Nanobody design against a DNA repair methyltransferase

The target is methylated-DNA--[protein]-cysteine S-methyltransferase, which removes alkyl groups from damaged DNA. The site is mostly helical, combining a stretch near the N-terminus with a proline-rich segment further along the chain.

Target sequence: MAEQHPQFFSYVYRLVSQVPKGKVVTYGQVAALLGAPRAARAVGTALRYLPPPLSRSVPWQRVINSSGGISIRGDVFRVDEQRLVLENEGIEFSRSGKVDLKKYQWTGPKQKIKTPRWAEW

Starting nanobody: QVQLVESGGGMVQPGGSLRLSCAASGFTFSTAIMSWVRRAPGKGPEWVSVIDGDSFLISYADSVEGRFTISRDNAKNTLYLQMNSLKPEDTALYYCARDNSNFSGHTWYWGQGTQVTVSS

Structure prediction before any mutation:
């Protein structure tokens, strides 16, 4: 599985580091952009275990679930903190606590990220 | 087993330079996220710098940015820290650290450390 590849977490961090301020991505979108479309859960795991020194370079707050919501399953540290940071970046939440993906979802990097072959994953 | 052996420490005057090395064995070095961590006298550990396997993501603590440069040589299984413009507050025991990040979570492995002393 792609998430067991020794470099998978590093590539999650590399891709997420390119998400611009004021935009969001979904866990599934990150997995798909890395060529591992079934690995969305592992993207969440990678972000939960983000090395603290990299948190300044990897905007983990910009990764949300496919419904536009902030995950409660512990993929990020605190729901209230993530929402506050995203609102400070200019992202609006609906009354039900959702982000409008049509408005804020990032379309992907300008240059496709080159990844290892995940074939056995 | 995982071994991390730091070297290159010593005594230096303020403004001087040192290059630390960390020899790694017992794991696949070329894919590992590696860090330098320091412990000053009477203080807890302080993160200094981090580098990923291909040197694509590199980050520094504010206190050292612009003065320290992390690098790696994957062919030699060696991590480096070039320390320039050293200050007395850089005096610490410097550790090479491996982040064993995978499906199982974070596990940090540490070397024994190498002492850096910056004094007049």
């Amino acid at each position: 599985m792609a998430e067991q590849h020794p470099q998978f977490f590093s590539y999650v961090y590399r891709l997420v580091s390119q998400v611009p301020k004021g935009k969001v991505v979904t866990y599934g979108q990150v997995a798909a952009l890395l060529g591992a479309p079934r690995a969305a859960r592992a993207v969440g795991t990678a972000l939960r275990y983000l090395p603290p020194p990299l948190s300044r370079s990897v905007p983990w707050q910009r990764v949300i679930n496919s419904s536009g919501g902030i995950s409660i399953r512990g993929d990020v540290f605190r729901v209230d903190e993530q929402r506050l940071v995203l609102e400070n970046e200019g992202i609006e939440f609906s009354r039900s606590g959702k982000v409008d993906l049509k408005k804020y979802q990032w379309t992907g990097p300008k240059q496709k990220i080159k990844t290892p072959r995940w074939a056995e994953w | 087993q995982v071994q991390l052996v730091e070297s290159g420490g010593g005594m230096v005057q303020p403004g001087g330079s040192l290059r630390l090395s960390c020899a790694a064995s017992g794991f696949t070095f070329s894919t590992a996220i590696m860090s330098w961590v320091r412990r000053a006298p009477g203080k807890g550990p302080e993160w200094v710098s981090v580098i990923d396997g291909d040197s694509f993501l590199i980050s520094y603590a504010d206190s050292v940015e612009g003065r320290f440069t992390i690098s790696r040589d994957n062919a030699k299984n060696t991590l480096y820290l070039q320390m320039n413009s050293l200050k007395p507050e850089d005096t610490a025991l410097y550790y090479c650290a491996r982040d064993n990040s995978n499906f199982s979570g974070h596990t940090w492995y540490w070397g024994q450390g190498t002492q850096v002393t910056v004094s007049s």

All structures and outcomes here are computed predictions, untested by experiment. Numbering runs sequentially along each chain rather than following an antibody scheme, and residues belong to the nanobody unless marked as the target's. Each step mutates the incumbent, the best design so far.

1. Problem: Ile33 in CDR1 rests against target Tyr13 and Pro51, while Asp52 in CDR2 forms a salt bridge with target Arg14. What do Ile33→Tyr and Asp52→Met do? Solution: The modelled interface deteriorates sharply, and the start remains the incumbent. No reliable pose emerges, but lost charge or crowding by tyrosine could be responsible.

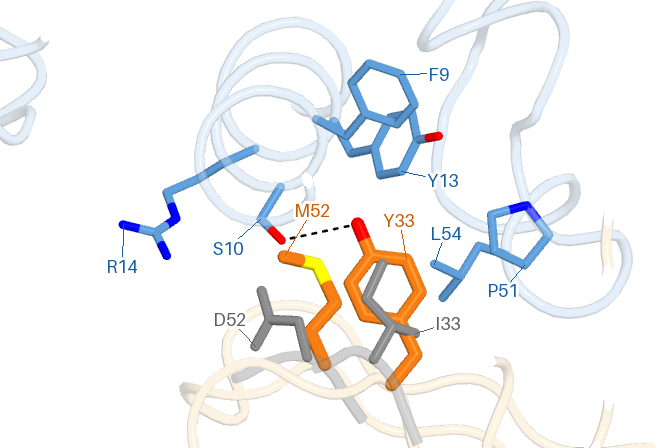
Ile33→Tyr and Asp52→Met near target Tyr13, Arg14 and Pro51, with old side chains gray, new ones orange and target residues blue. Here and below, any dashes link polar atoms that lie close in one sampled model; only those that persist from model to model count as bonds in the text.

2. Problem: Asp54 in CDR2 also pairs with target Arg14, and Asp99 in CDR3 grazes target Pro51. How do Asp54→Tyr and Asp99→Ser fare? Solution: Both are dropped, as the modelled interface deteriorates. The binder cannot be placed with confidence, though removing a salt bridge is a plausible cost.

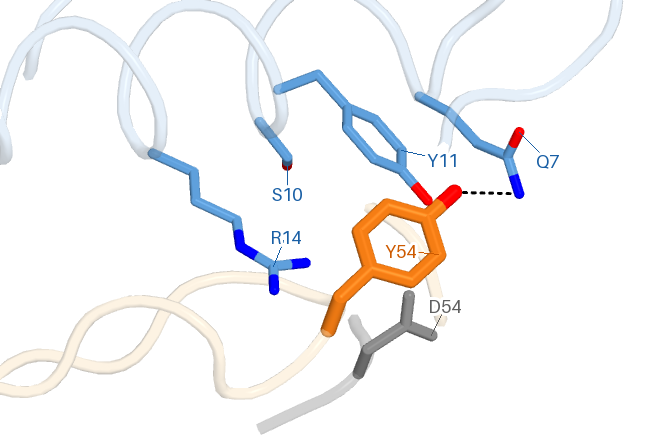
Asp54→Tyr beside target Gln7, Ser10, Tyr11 and Arg14.

3. Problem: Gly53 in CDR2 has no consistent contact with the target. What follows from Gly53→Phe? Solution: The modelled interface improves, giving a new incumbent. The ring lies against target Gln7, Ser10, Tyr11 and Arg14, probably covering a helix face that glycine leaves bare.

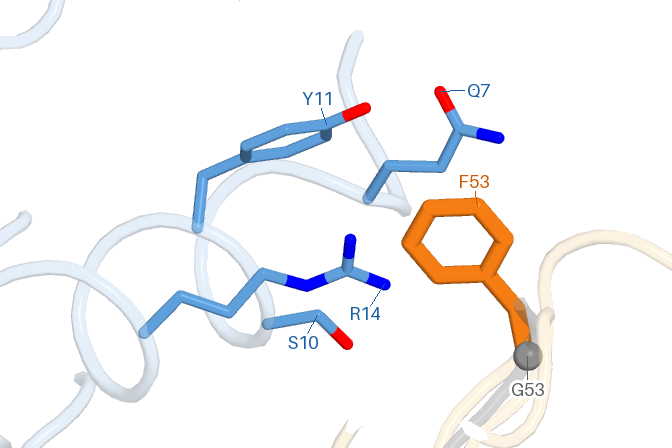
Gly53→Phe with target Gln7, Ser10, Tyr11 and Arg14.

4. Problem: Phe53 covers that helix face, Leu57 in CDR2 meets target Tyr13 and Arg14, and His106 in CDR3 touches target Tyr49. What about Phe53→Trp, Leu57→Met and His106→Met? Solution: The modelled interface deteriorates greatly, so the incumbent stays. Tryptophan may be too large, but without a dependable pose the three effects remain unexplained.

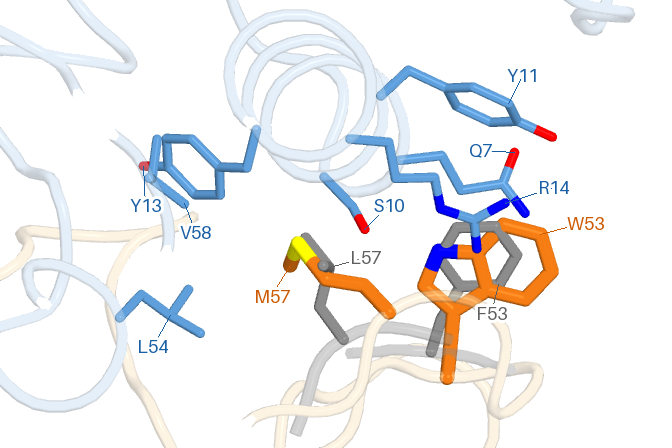
Leu57→Met and Phe53→Trp near target Ser10, Tyr11, Tyr13 and Arg14.

5. Problem: Val50 in CDR2 sits against target Pro51, Pro53 and Leu54, while Asn102 in CDR3 brushes target Phe9. What is the effect of Val50→Trp and Asn102→Phe? Solution: The pair is rejected because the modelled interface deteriorates. The pose is uncertain; perhaps tryptophan overfills the space that valine occupies.

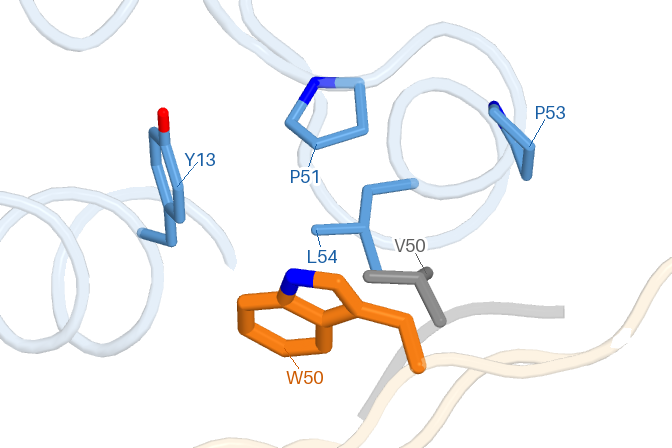
Val50→Trp beside target Tyr13, Pro51, Pro53 and Leu54.

6. Problem: Thr31 in CDR1 touches target Gln7, and His106 leans on target Tyr49. Where do Thr31→Asp and His106→Ala lead? Solution: The modelled interface improves greatly, and both carry forward. Asp31 contacts target Pro6 and hydrogen-bonds to target Gln7, while Ala106 still reaches target Tyr49. In CDR3, Ser101 trades target Phe9 for target Tyr49, and Trp108 gains target Pro51. The new bond, a better-seated loop, or both may explain the gain.

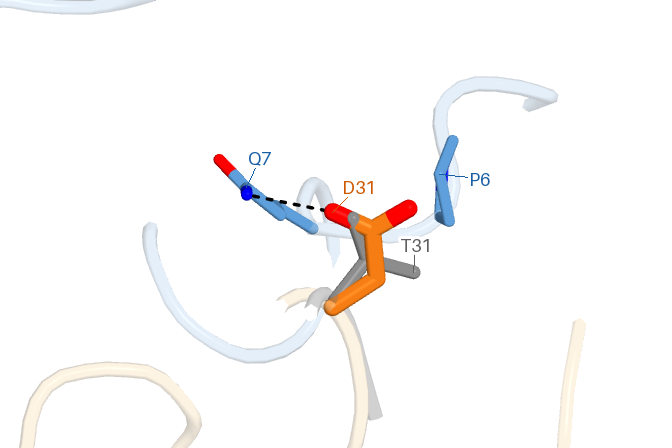
Thr31→Asp with target Pro6 and Gln7.

7. Problem: Asn102 only skims target Phe9, Thr45 and Tyr49. What does Asn102→Thr do? Solution: The modelled interface is essentially unchanged, and the incumbent keeps Asn102. Threonine makes the same faint contacts, suggesting that either small polar residue serves here.

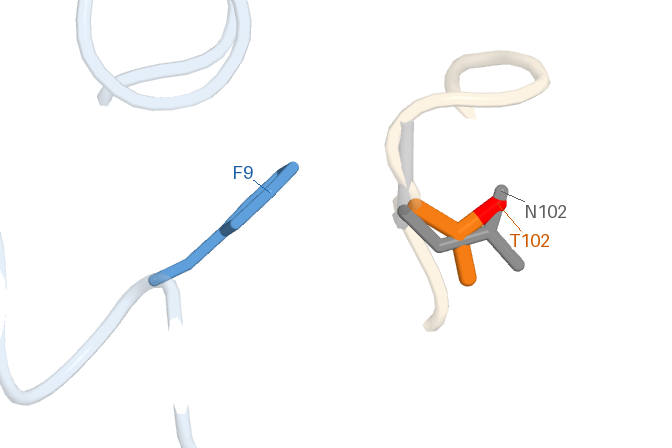
Asn102→Thr near target Phe9.

8. Problem: Phe56 in CDR2 lies against target Arg14, and Asp99 scarcely reaches target Pro51. How do Phe56→Met and Asp99→Ser compare? Solution: Neither is kept, since the modelled interface deteriorates. Both contacts persist, and Ser101 gains hydrogen bonds to the backbone of target Pro6, Phe8 and Phe9. However, Ser101 leaves target Tyr49 and Trp108 leaves target Pro51. An aromatic ring may suit arginine better than methionine does, but Ser99, shared with step 2, is also suspect.

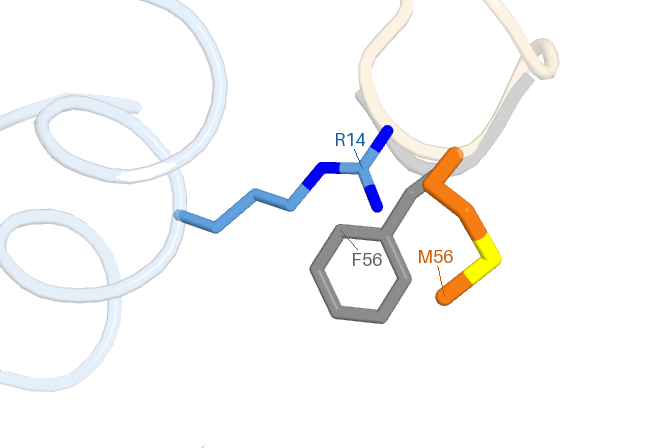
Phe56→Met beside target Arg14.

9. Problem: Asp52 forms a salt bridge with target Arg14. What happens with Asp52→Glu, one carbon longer? Solution: The modelled interface deteriorates severely, so Asp52 stays. Glutamate keeps the bridge and touches target Ser10. In CDR3, Asn100 gains target Phe9 and Tyr49, and Ser101 bonds to the backbone of target Pro6, but Ser101 and Ala106 lose target Tyr49, and Trp108 loses target Pro51. Length apparently matters even when charge is preserved.

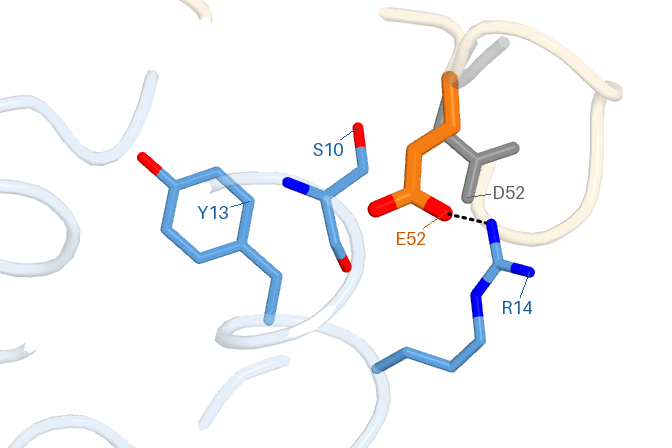
Asp52→Glu with target Ser10, Tyr13 and Arg14.

10. Problem: Ser59 in CDR2 touches target Pro53 and Leu54, hydrogen-bonding to that proline's backbone. What does Ser59→Phe bring? Solution: A large deterioration of the modelled interface leaves the incumbent in place. The ring contacts target Pro53 and Arg56, and Val50 loses target Pro51. The missing hydroxyl and added bulk are likely causes.

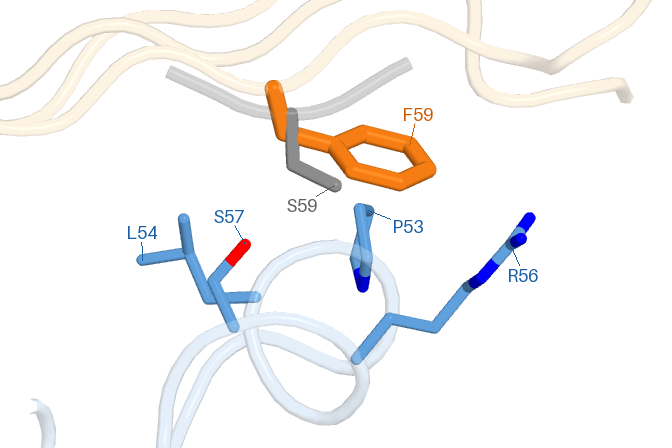
Ser59→Phe near target Pro53, Leu54 and Arg56.

11. Problem: Asp31 touches target Pro6 and bonds to target Gln7, while Ile33 meets target Tyr13. What comes of Asp31→Lys and Ile33→Met? Solution: The modelled interface deteriorates, and the pair is discarded. Lys31 touches target Gln7 without the hydrogen bond, and Met33 reaches target Ser10, Tyr13 and Leu54. Contacts appear elsewhere, though Ser101 loses target Tyr49. Giving up the aspartate's bond may outweigh the additions.

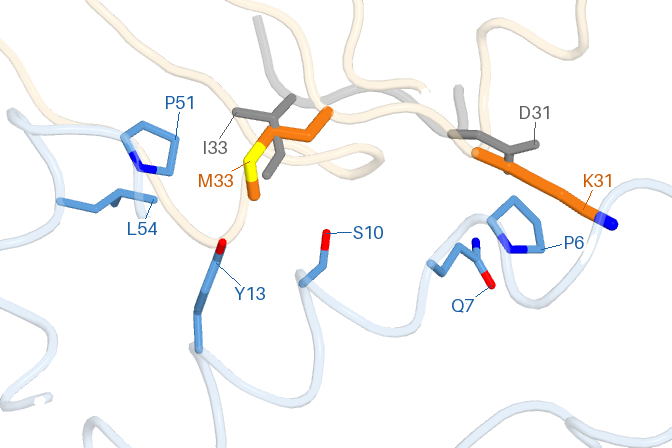
Ile33→Met and Asp31→Lys with target Pro6, Gln7, Tyr13 and Leu54.

12. Problem: Ile33 rests on target Tyr13, and Asn102 grazes target Phe9, Thr45 and Tyr49. What if Ile33→Met accompanies Asn102→Thr? Solution: The modelled interface holds about level, and the incumbent stands. Met33 contacts target Ser10, Tyr13, Pro51 and Leu54, Thr102 stays peripheral, and Trp108 loses target Pro51. Given step 7, methionine seems tolerated, which points to Lys31 as the liability in step 11.

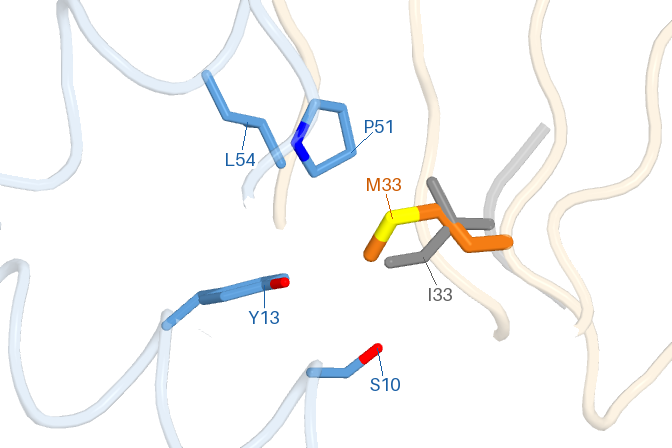
Ile33→Met beside target Ser10, Tyr13, Pro51 and Leu54.

13. Problem: Asp31 bonds to target Gln7, Phe53 covers the target's N-terminal helix, and Phe103 in CDR3 meets target Glu3 and Gln4. How do Asp31→Asn, Phe53→Ser and Phe103→Tyr fare? Solution: All are dropped as the modelled interface deteriorates steeply. Asn31 touches target Pro6 and Gln7 without the bond, Ser53 hydrogen-bonds to target Gln7 and Arg14, and Tyr103 retains only target Gln4. Step 3 suggests that losing the ring at 53 contributes.

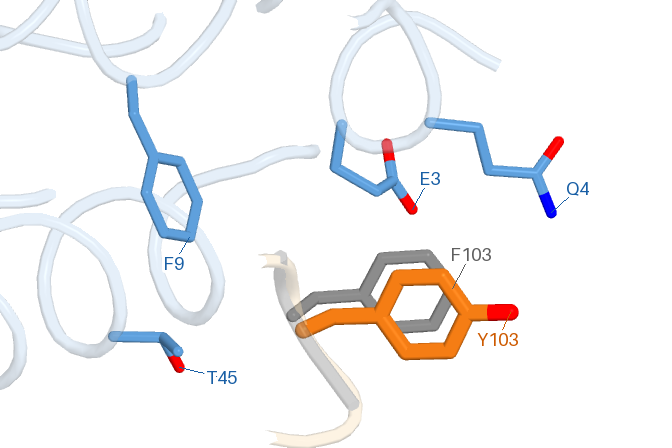
Phe103→Tyr near target Glu3, Gln4, Phe9 and Thr45.

14. Problem: Ser101 sits against target Tyr49. What results from Ser101→Tyr? Solution: With tyrosine the modelled interface deteriorates, so serine remains. The ring contacts target Pro6 instead, perhaps because it cannot fit where serine sits.

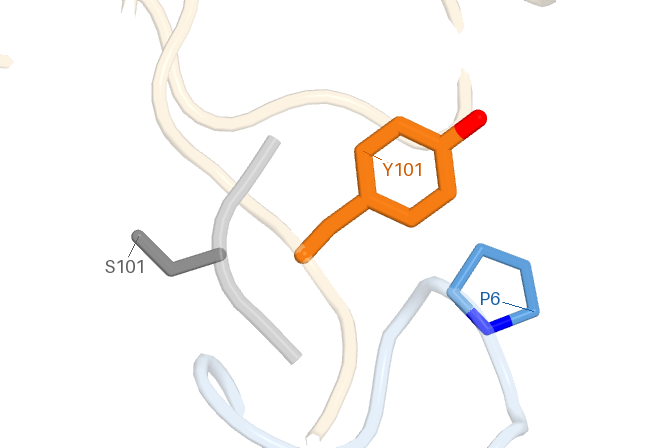
Ser101→Tyr near target Pro6, with the old binder laid onto the new pose.

15. Problem: Ala32 in CDR1 and Ile58 in CDR2 lack stable target contacts, and Asp99 just brushes target Pro51. What do Ala32→Tyr, Ile58→His and Asp99→Met do? Solution: The modelled interface improves, and all three enter the incumbent. Tyr32 meets target Pro6, Met99 lies against target Phe9 and Pro51, and His58 skims target Leu54. Ile33 gains target Ser10, the Phe103 backbone bonds to target Thr45, and Ser101 exchanges target Tyr49 for target Phe9. Added nonpolar packing plausibly helps, though no single mutation can take the credit.

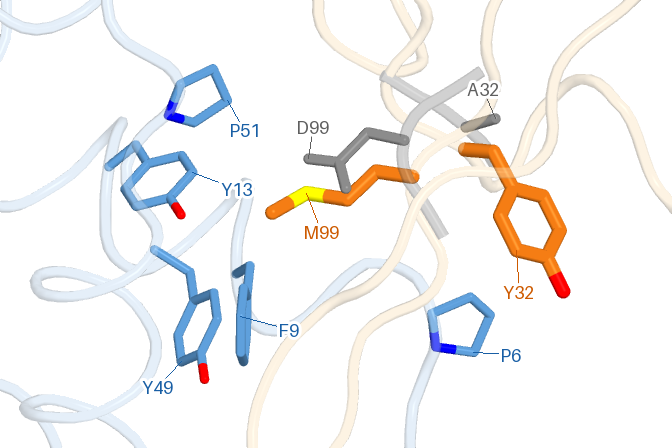
Asp99→Met and Ala32→Tyr with target Pro6, Phe9 and Pro51.

16. Problem: Phe53 contacts target Gln7, Ser10, Tyr11 and Arg14, Leu57 meets target Tyr13 and Arg14, and Ala106 touches target Tyr49. What follows from Phe53→Tyr, Leu57→Val and Ala106→Lys? Solution: The modelled interface deteriorates drastically, and the incumbent is retained. No trustworthy pose shows whether the added hydroxyl, shorter branch or new charge is responsible.

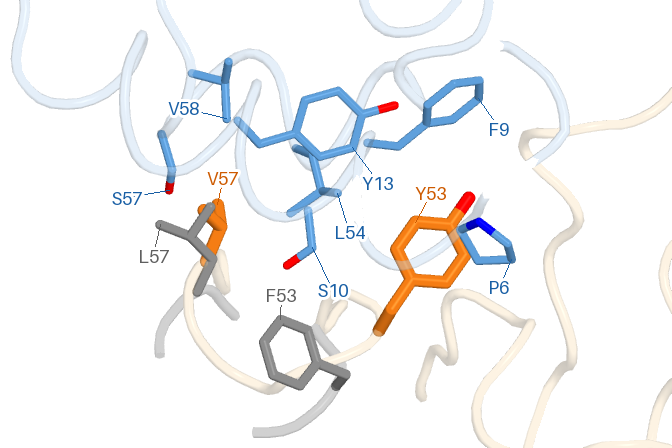
Leu57→Val and Phe53→Tyr near target Ser10, Tyr13 and Leu54.

The best design comes from step 15, and its confidently predicted interface ranks far above the start. It carries Thr31→Asp, Ala32→Tyr, Gly53→Phe, Ile58→His, Asp99→Met and His106→Ala.

Final nanobody: QVQLVESGGGMVQPGGSLRLSCAASGFTFSDYIMSWVRRAPGKGPEWVSVIDFDSFLHSYADSVEGRFTISRDNAKNTLYLQMNSLKPEDTALYYCARMNSNFSGATWYWGQGTQVTVSS

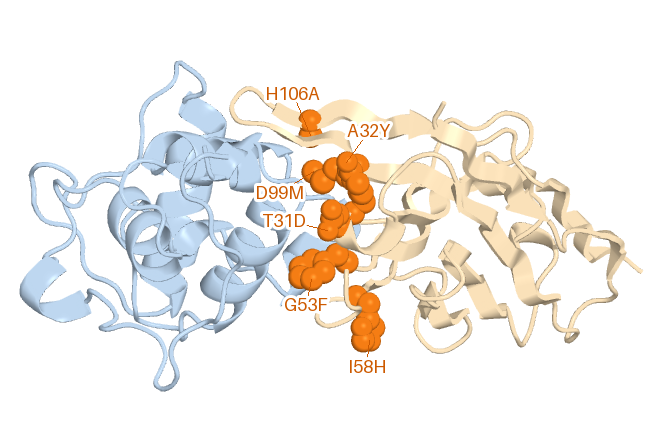
The final complex, with the target pale blue, the binder pale orange and side chains that differ from the start as orange spheres.

The predictions favor a CDR2 built around target Arg14: Asp52 and Asp54 supply salt bridges, while Phe53, Phe56 and Leu57 supply nonpolar cover. Single mutations give the clearest support for phenylalanine at 53, the shorter acid at 52, and small serines at 59 and 101. Val50, Ser59 and framework Trp47 meet the target's proline-rich segment, and framework Asp62 pairs with target Arg56.

Grouped mutations favor, less certainly, a hydrogen-bonding aspartate at 31, an aromatic at 32, a nonpolar chain at 99 and a small residue at 106. Methionine at 33 and threonine at 102 appear tolerated. The predictions discourage lengthening Asp52 or placing rings at 59 and 101. More tentatively, they argue against lysine at 31, bulk at 50, and removing the acids or rings around target Arg14.